# Editing a minibinder against an HTH marR-type domain-containing protein

Target sequence: MDFLLFYDSKKKGDTMTYLEKWFDFNRRQKEIESLLEETIAQQSEQSLTLKEFYLLYYLDLAEEKSLRQIDLPDKLHLSPSAVSRMVARLEAKNCGLLSRMCCHQDRRSSFICLTNDGQKTLASLQKTVEESLEAGLDFLI

Starting binder: EEENEDETEDELIAALQRLGRQGGSRRLSSPAEFFRAARRVLRRVKRRGFDEQRAWRATQSAFRRFVALKKAQ

The two are predicted to dock like this:
Amino acid sequence: MDFLLFYDSKKKGDTMTYLEKWFDFNRRQKEIESLLEETIAQQSEQSLTLKEFYLLYYLDLAEEKSLRQIDLPDKLHLSPSAVSRMVARLEAKNCGLLSRMCCHQDRRSSFICLTNDGQKTLASLQKTVEESLEAGLDFLI
Amino acid sequence: EEENEDETEDELIAALQRLGRQGGSRRLSSPAEFFRAARRVLRRVKRRGFDEQRAWRATQSAFRRFVALKKAQ
């Protein structure tokens, strides 16, 4: 009979207030995000931000690898103007990870699509990002 | 396997720091390999109930060093 082992396994989580749990979760999540952002910036030629990486990832998952620009502010938790600047940066000739010239039938809908260079960039980061997230989520969460 | 019980917190932090210094090694570790190795050390930190925040900060510092040393090559 080992009451101390069972008792110890419950003690930390049970004694925190919900506000303390919330702040502790936010801190741990921010720590993972911080390393992920640093990793992505260092491992991409374009020095991508975390939100730019998320945009590439969402486009890759989307039908025809495209999304409407008007839907991006809510998905990325950014203002419309911040999204506009981000799209312009990634579409620029010296970057070329996104394009408005998609194969989408409705070209008037301002769709943004992932280019071949965008897919290659995303693929080149995926293993490192996955290993970083696995380390962070398994350890901190 | 049971050697993990003899490891101290400071020894595990030092192991993370050594991973950072691997950036200067011609044995070549990719960033993905860095995180895979770091995860194994961090699991030992967690199993032993050592300070998780300290270990994570050490991992971040080690990664910065790893990348900086790779760039210098």
């Amino acid at each position: 009979m080992d009451f101390l082992l069972f008792y110890d396994s419950k003690k930390k989580g049970d004694t925190m207030t919900y506000l303390e749990k919330w702040f502790d979760f936010n801190r741990r999540q921010k720590e993972i995000e911080s390393l992920l952002e640093e990793t992505i910036a260092q491992q991409s030629e374009q020095s991508l931000t975390l939100k730019e990486f998320y945009l590439l990832y969402y486009l890759d998952l989307a039908e025809e690898k495209s999304l409407r620009q008007i839907d991006l502010p809510d998905k990325l938790h950014l203002s419309p103007s911040a999204v506009s600047r981000m799209v312009a940066r990634l579409e620029a000739k010296n970057c070329g990870l996104l394009s408005r010239m998609c194969c989408h039938q409705d070209r008037r809908s301002s769709f943004i699509c992932l280019t071949n260079d965008g897919q290659k960039t995303l693929a080149s980061l995926q293993k490192t990002v996955e290993e970083s997230l696995e380390a962070g989520l398994d350890f901190l969460i | 396997e049971e050697e993990n019980e003899d490891e101290t917190e400071d020894e595990l932090i030092a192991a993370l720091q050594r991973l950072g210094r691997q950036g200067g090694s011609r044995r070549l570790s990719s960033p993905a390999e860095f995180f895979r190795a770091a995860r194994r050390v961090l699991r030992r930190v967690k199993r032993r109930g050592f300070d998780e925040q300290r270990a994570w900060r050490a991992t971040q510092s080690a990664f910065r060093r790893f990348v900086a040393l790779k760039k210098a090559q």

All structures and binding effects described here, however plausible, are predicted rather than measured.

## 1. P31Y and F35Y

In binder helix 2, Pro31 touches target Gln43 and Thr128, while Phe35 lies against target Leu35, Thr128, Glu131 and Ser132. Changing both to tyrosine is expected to enhance affinity.

Tyr31 meets target Gln42 and Gln43. Tyr35 keeps the old ring's contacts and adds a hydrogen bond to target Thr39, a plausible contributor, although neither edit is tested alone. This mutant becomes the reference, the best design so far, on which edits are made and judged.

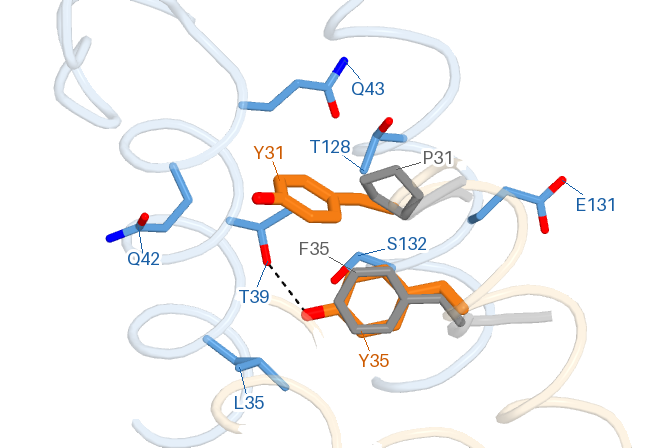
P31Y and F35Y near target Leu35, Thr39, Gln42 and Gln43, with old side chains gray, new ones orange and target residues blue. In every panel, a dashed line is a polar contact in that particular model; the description keeps to bonds found in a majority of the models.

## 2. K46Q and F63N

Binder Lys46 hydrogen-bonds to the backbone of target Asp138 and Phe139. Phe63, in binder helix 3, covers target Leu35, Glu38 and Thr39. The edits are expected to reduce affinity sharply.

No reliable binding arrangement emerges. Small, polar asparagine probably cannot replace the ring's hydrophobic surface, and glutamine lacks lysine's charge.

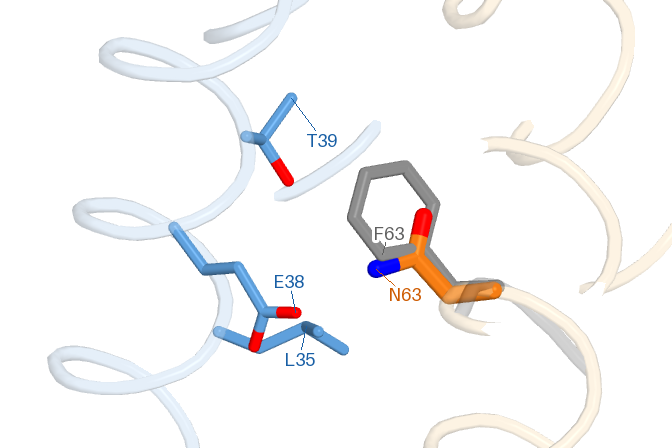
F63N overlaid on the reference pose, beside target Leu35, Glu38 and Thr39.

## 3. R43E and K46R

Binder Arg43 forms a salt bridge with target Glu134, and Lys46 holds the target backbone at Asp138 and Phe139. A large reduction in affinity is expected.

Glu43 finds no lasting partner, while Arg46 switches to a salt bridge with target Asp138. Binder Val45 and Ala55 lose target Phe139, and Glu52 loses target Arg28. Placing an acid near target Glu134 may help loosen this region.

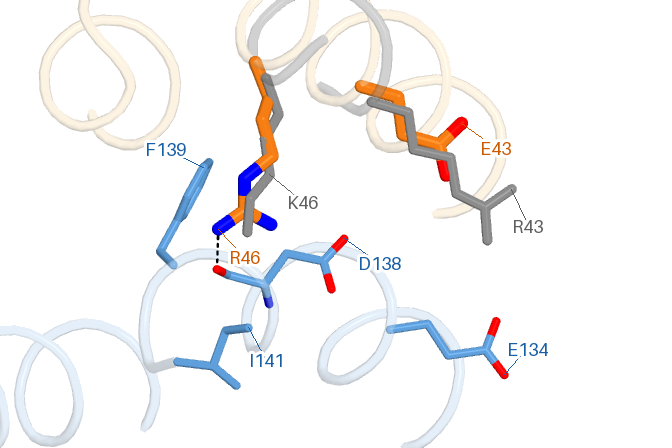
R43E and K46R with target Glu134, Asp138 and Phe139.

## 4. R36H and F63K

Binder Arg36 pairs with target Glu131, and Phe63 rests on target Leu35, Glu38 and Thr39. This mutant is expected to reduce affinity greatly.

Its placement is uncertain. Histidine, mostly neutral, likely weakens the charge pairing, while lysine brings a charge to a partly hydrophobic patch.

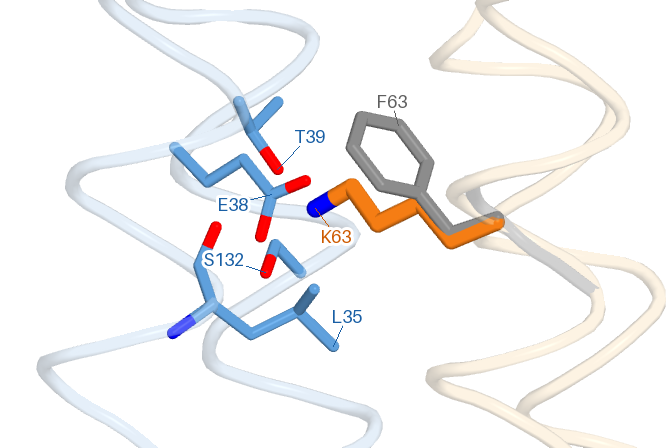
F63K overlaid on the reference pose, near target Leu35, Glu38 and Thr39.

## 5. F63W and R64Q

Binder Phe63 sits over target Leu35, Glu38 and Thr39, and its neighbor Arg64 forms a salt bridge with that glutamate. Expected affinity drops steeply.

The new contacts cannot be assigned reliably. Tryptophan may be too bulky here, or the missing charge may be responsible.

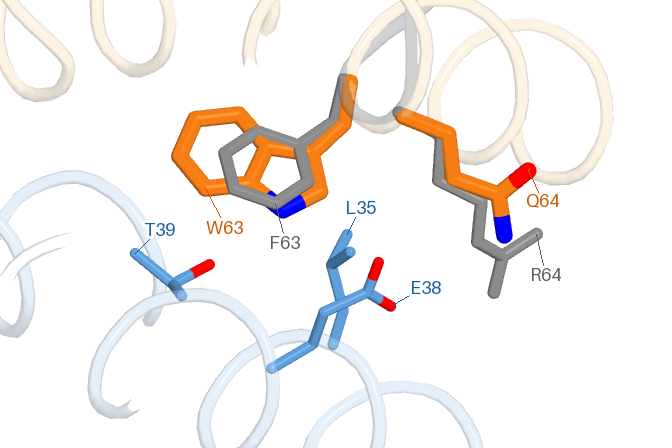
F63W and R64Q overlaid on the reference pose, with target Leu35, Glu38 and Thr39.

## 6. L42I and K71S

Binder Leu42 leans on target Phe139, and Lys71 hydrogen-bonds to target Gln42. Together, the edits are expected to reduce affinity substantially.

The binder has no dependable modelled position. Isoleucine branches nearer the backbone and may fit the ring poorly, while serine is probably too short to replace lysine.

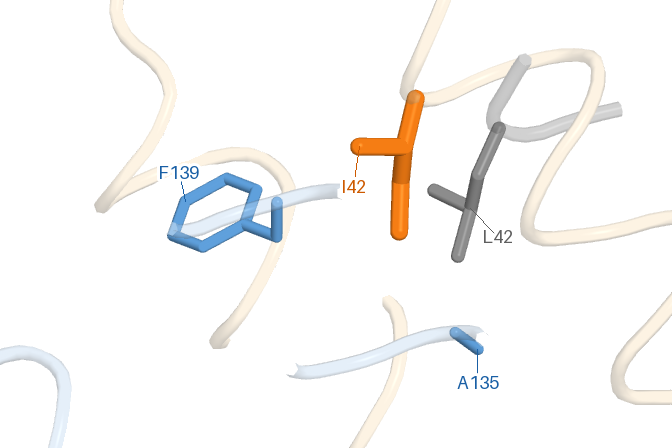
L42I beside target Ala135 and Phe139.

## 7. A32R and F63V

Binder Ala32 touches target Thr128, while Phe63 spans target Leu35, Glu38 and Thr39. Affinity is expected to fall far below that of the reference.

No convincing complex is predicted. Arginine may crowd a tight site near positively charged target Lys127, and valine offers less surface than phenylalanine.

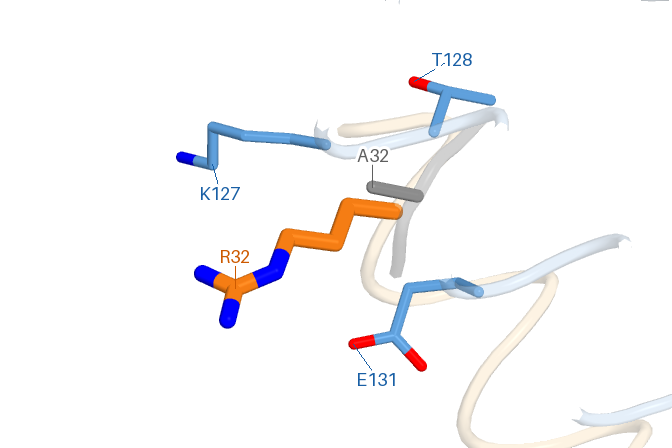
A32R overlaid on the reference pose, near target Lys127, Thr128 and Glu131.

## 8. E52I and W56H

In binder helix 3, Glu52 pairs with target Arg28 and touches target Phe139. Trp56 nestles among target Glu31, Ile32, Leu35, Gly136, Phe139 and Leu140. Replacing both is expected to reduce affinity severely.

The binding geometry becomes uncertain, plausibly because isoleucine cannot form the salt bridge and histidine underfills a largely hydrophobic site.

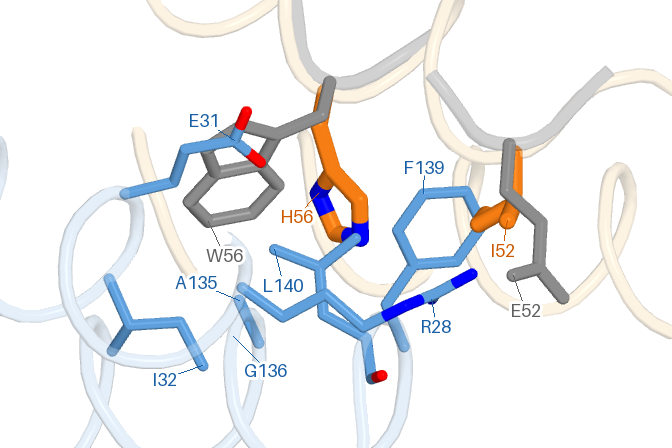
E52I and W56H overlaid on the reference pose, with target Arg28, Ile32, Phe139 and Leu140.

## 9. A32L and R39E

Binder Ala32 lies against target Thr128, and Arg39 forms salt bridges with target Glu131 and Glu134. The mutant is expected to reduce affinity.

The binder docks differently. Leu32 contacts target Phe53, Tyr57 and Leu133, with a backbone hydrogen bond to target Glu130, while Glu39 only grazes target Gln29 and His77. Repulsion from Arg39's former partners may disfavor the original arrangement.

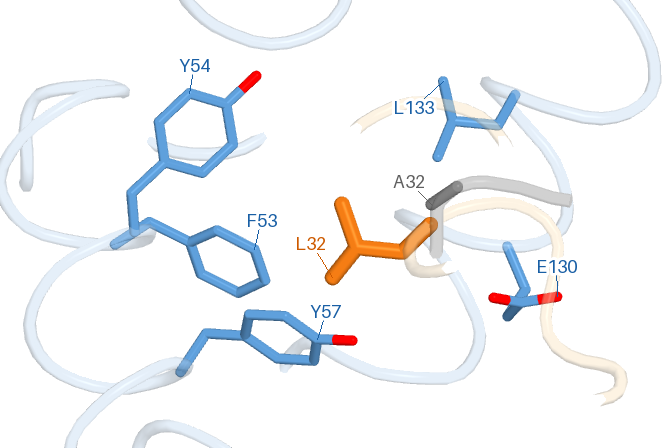
A32L with the reference binder overlaid on the new pose, near target Phe53, Tyr57 and Leu133.

## 10. Y31V and L69R

Binder Tyr31 touches target Gln42 and Gln43, whereas Leu69, in helix 3, has no consistent target contact. These edits are expected to enhance affinity.

Val31 settles against target Gln43 and Thr128, and Arg69 still lacks a steady partner. Compact valine may fit better, but contacts are both gained and lost elsewhere, leaving the cause unclear. Both edits join Tyr35 in the new reference.

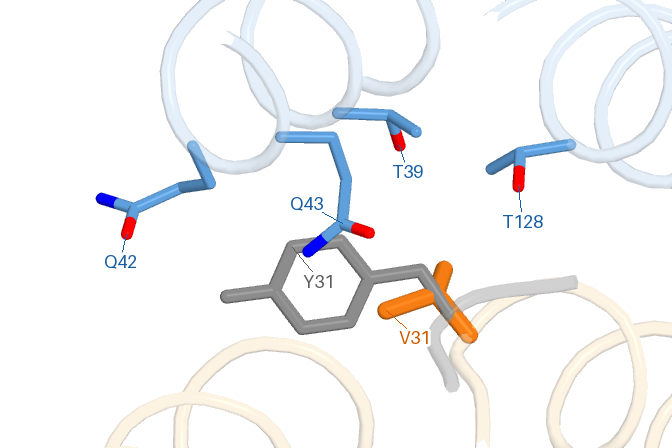
Y31V with target Gln42, Gln43 and Thr128.

## 11. A32L and Y35V

Binder Ala32 now touches target Lys127. Tyr35 contacts target Leu35, Glu131 and Ser132 and hydrogen-bonds to target Thr39. A major loss of affinity is expected.

The mutant cannot be placed with confidence. Valine lacks both ring and hydroxyl, probably leaving a gap, and leucine may be too large for its site.

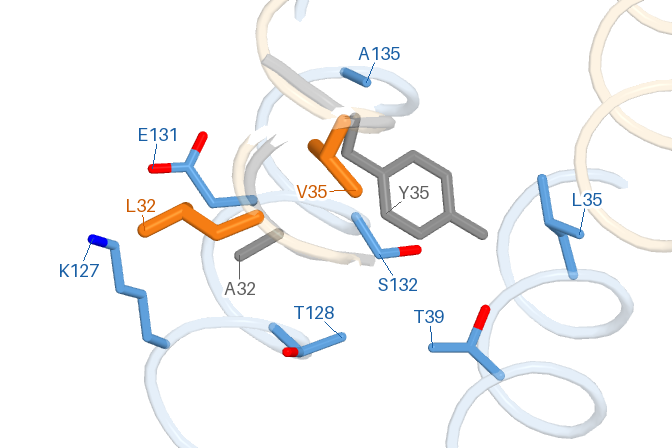
A32L and Y35V overlaid on the reference pose, near target Leu35, Thr39 and Lys127.

## 12. Y35F and R36K

Binder Tyr35 hydrogen-bonds to target Thr39, while Arg36 touches target Glu131 near the like-charged target Lys127. Though conservative, the edits are expected to reduce affinity strongly.

Phe35 preserves the packing without the hydrogen bond, and Lys36 still touches target Glu131. Binder Gln60 loses target Leu35. The missing hydroxyl is a likely cause, though R36K may contribute.

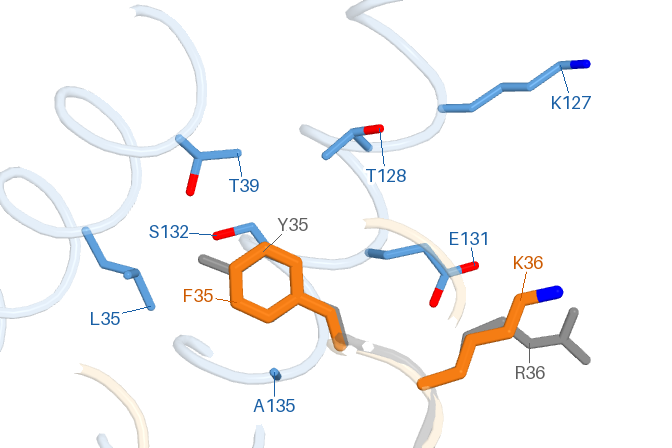
Y35F and R36K with target Thr39, Lys127 and Glu131.

## 13. V31S and Q53F

Binder Val31 contacts target Gln43 and Thr128, and Gln53 rests on target Arg27. Much lower affinity is expected for this pair.

Ser31 hydrogen-bonds to target Gln43, and Phe53 spreads across target Arg27, Arg28 and Glu31. Losing valine's packing, or covering charged residues with a nonpolar ring, may outweigh the added contacts.

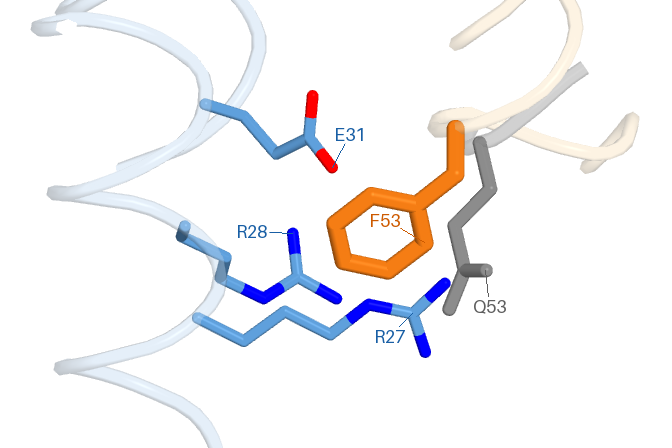
Q53F beside target Arg27, Arg28 and Glu31.

## 14. Y35M and K46L

Binder Tyr35 hydrogen-bonds to target Thr39, as Lys46 does to the backbone of target Asp138 and Phe139. The substitutions are expected to reduce affinity drastically.

No trustworthy pose results. Neither new side chain can donate a hydrogen bond, which may free binder helix 2 at two separate points.

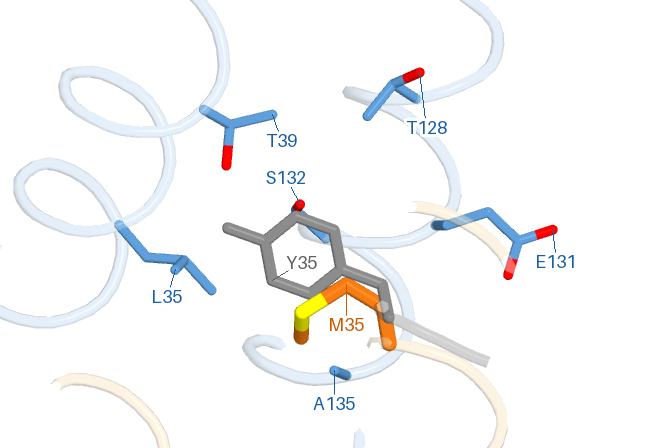
Y35M among target Leu35, Thr39, Glu131 and Ser132.

## 15. Q53Y and W56M

Binder Gln53 touches target Arg27, and Trp56 fills the space among target Glu31, Leu35, Ala135, Gly136, Phe139 and Leu140. The expected reduction in affinity is large.

The interface is left poorly defined. Methionine, like histidine earlier, probably cannot match tryptophan's broad surface, though each comes with another edit.

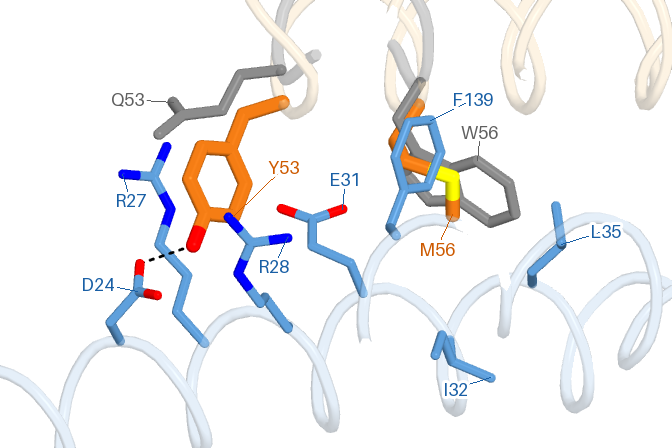
Q53Y and W56M with target Arg27, Glu31, Leu35 and Phe139.

## 16. A32T and Y35F

Binder Ala32 meets target Lys127, and the Tyr35 hydroxyl engages target Thr39. This combination is expected to reduce affinity sharply.

Thr32 hydrogen-bonds to target Thr128 and touches target Glu131. As in mutant 12, Phe35 keeps its packing but not the hydrogen bond, and binder Gln60 loses target Leu35. The repetition suggests that the hydroxyl matters, without isolating it.

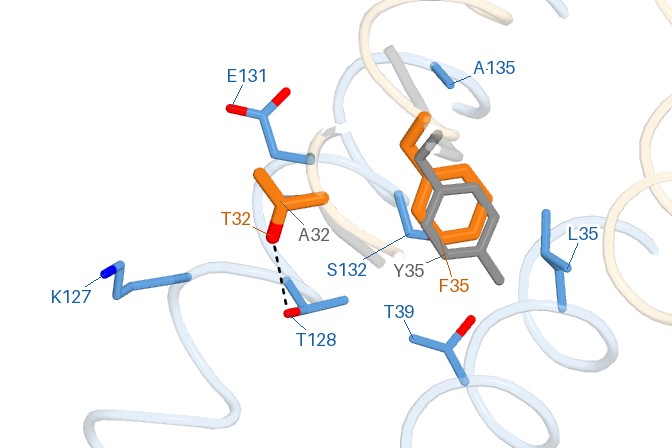
A32T and Y35F near target Thr39, Thr128 and Glu131.

## 17. V31I and K46R

Binder Val31 lies against target Gln43 and Thr128, while Lys46 bonds to the backbone of target Asp138 and Phe139. Enlarging both is expected to reduce affinity.

Ile31 also reaches target Gln42. Arg46 retains the backbone bonds but approaches target Arg28, so repulsion may contribute. That approach is not seen in mutant 3, so it is no general explanation for K46R.

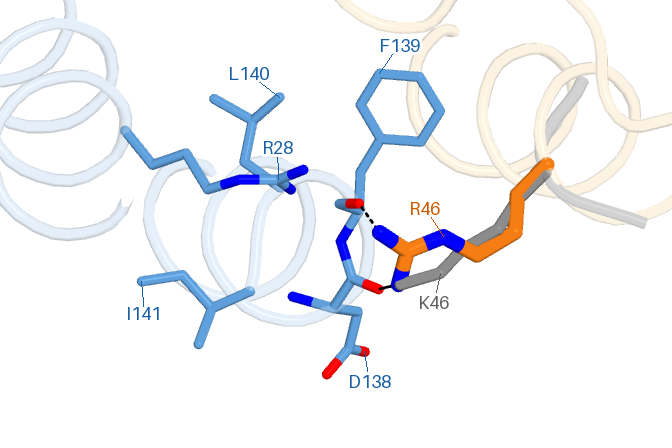
K46R with target Arg28, Asp138 and Phe139.

## 18. R39K and R64P

Binder Arg39 and Arg64 form salt bridges with target Glu134 and Glu38, respectively. Affinity is expected to decline steeply.

The predicted docking is unreliable. Proline removes a charge and probably distorts binder helix 3, obscuring any effect of the lysine.

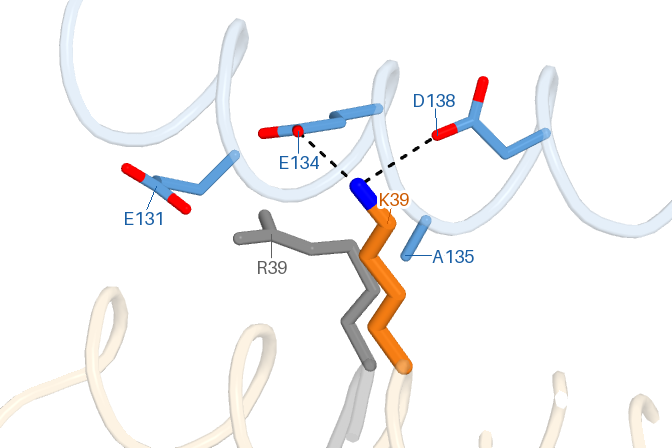
R39K near target Glu131, Glu134 and Ala135.

## The resulting design and what the target favors

Mutant 10 is the best overall. Its net edits, P31V, F35Y and L69R, are together expected to enhance affinity greatly over the start, and its interface is confidently predicted.

Final binder: EEENEDETEDELIAALQRLGRQGGSRRLSSVAEFYRAARRVLRRVKRRGFDEQRAWRATQSAFRRFVARKKAQ

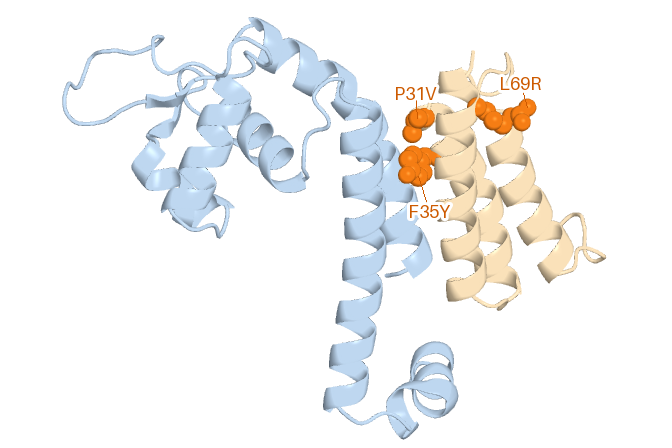
The final complex, with the target pale blue, the binder pale orange and side chains that differ from the start as orange spheres.

Because every mutant pairs two edits, preferences at single positions are inferences. The predictions favor three binder aromatics around target Leu35: Tyr35, whose hydroxyl reaches target Thr39, the broad Trp56, and Phe63. Nonpolar binder Leu42, Val45 and Ala55 surround target Phe139, with binder Lys46 holding the adjacent backbone. Compact side chains appear to suit binder positions 31 and 32.

Around this core, the predictions favor complementary charges: binder Arg39 and Arg64 opposite target Glu134 and Glu38, and binder Glu52 opposite target Arg28. They argue against shrinking or swapping the core aromatics, replacing binder Lys46, placing acids at binder positions 39 or 43, and putting proline within helix 3.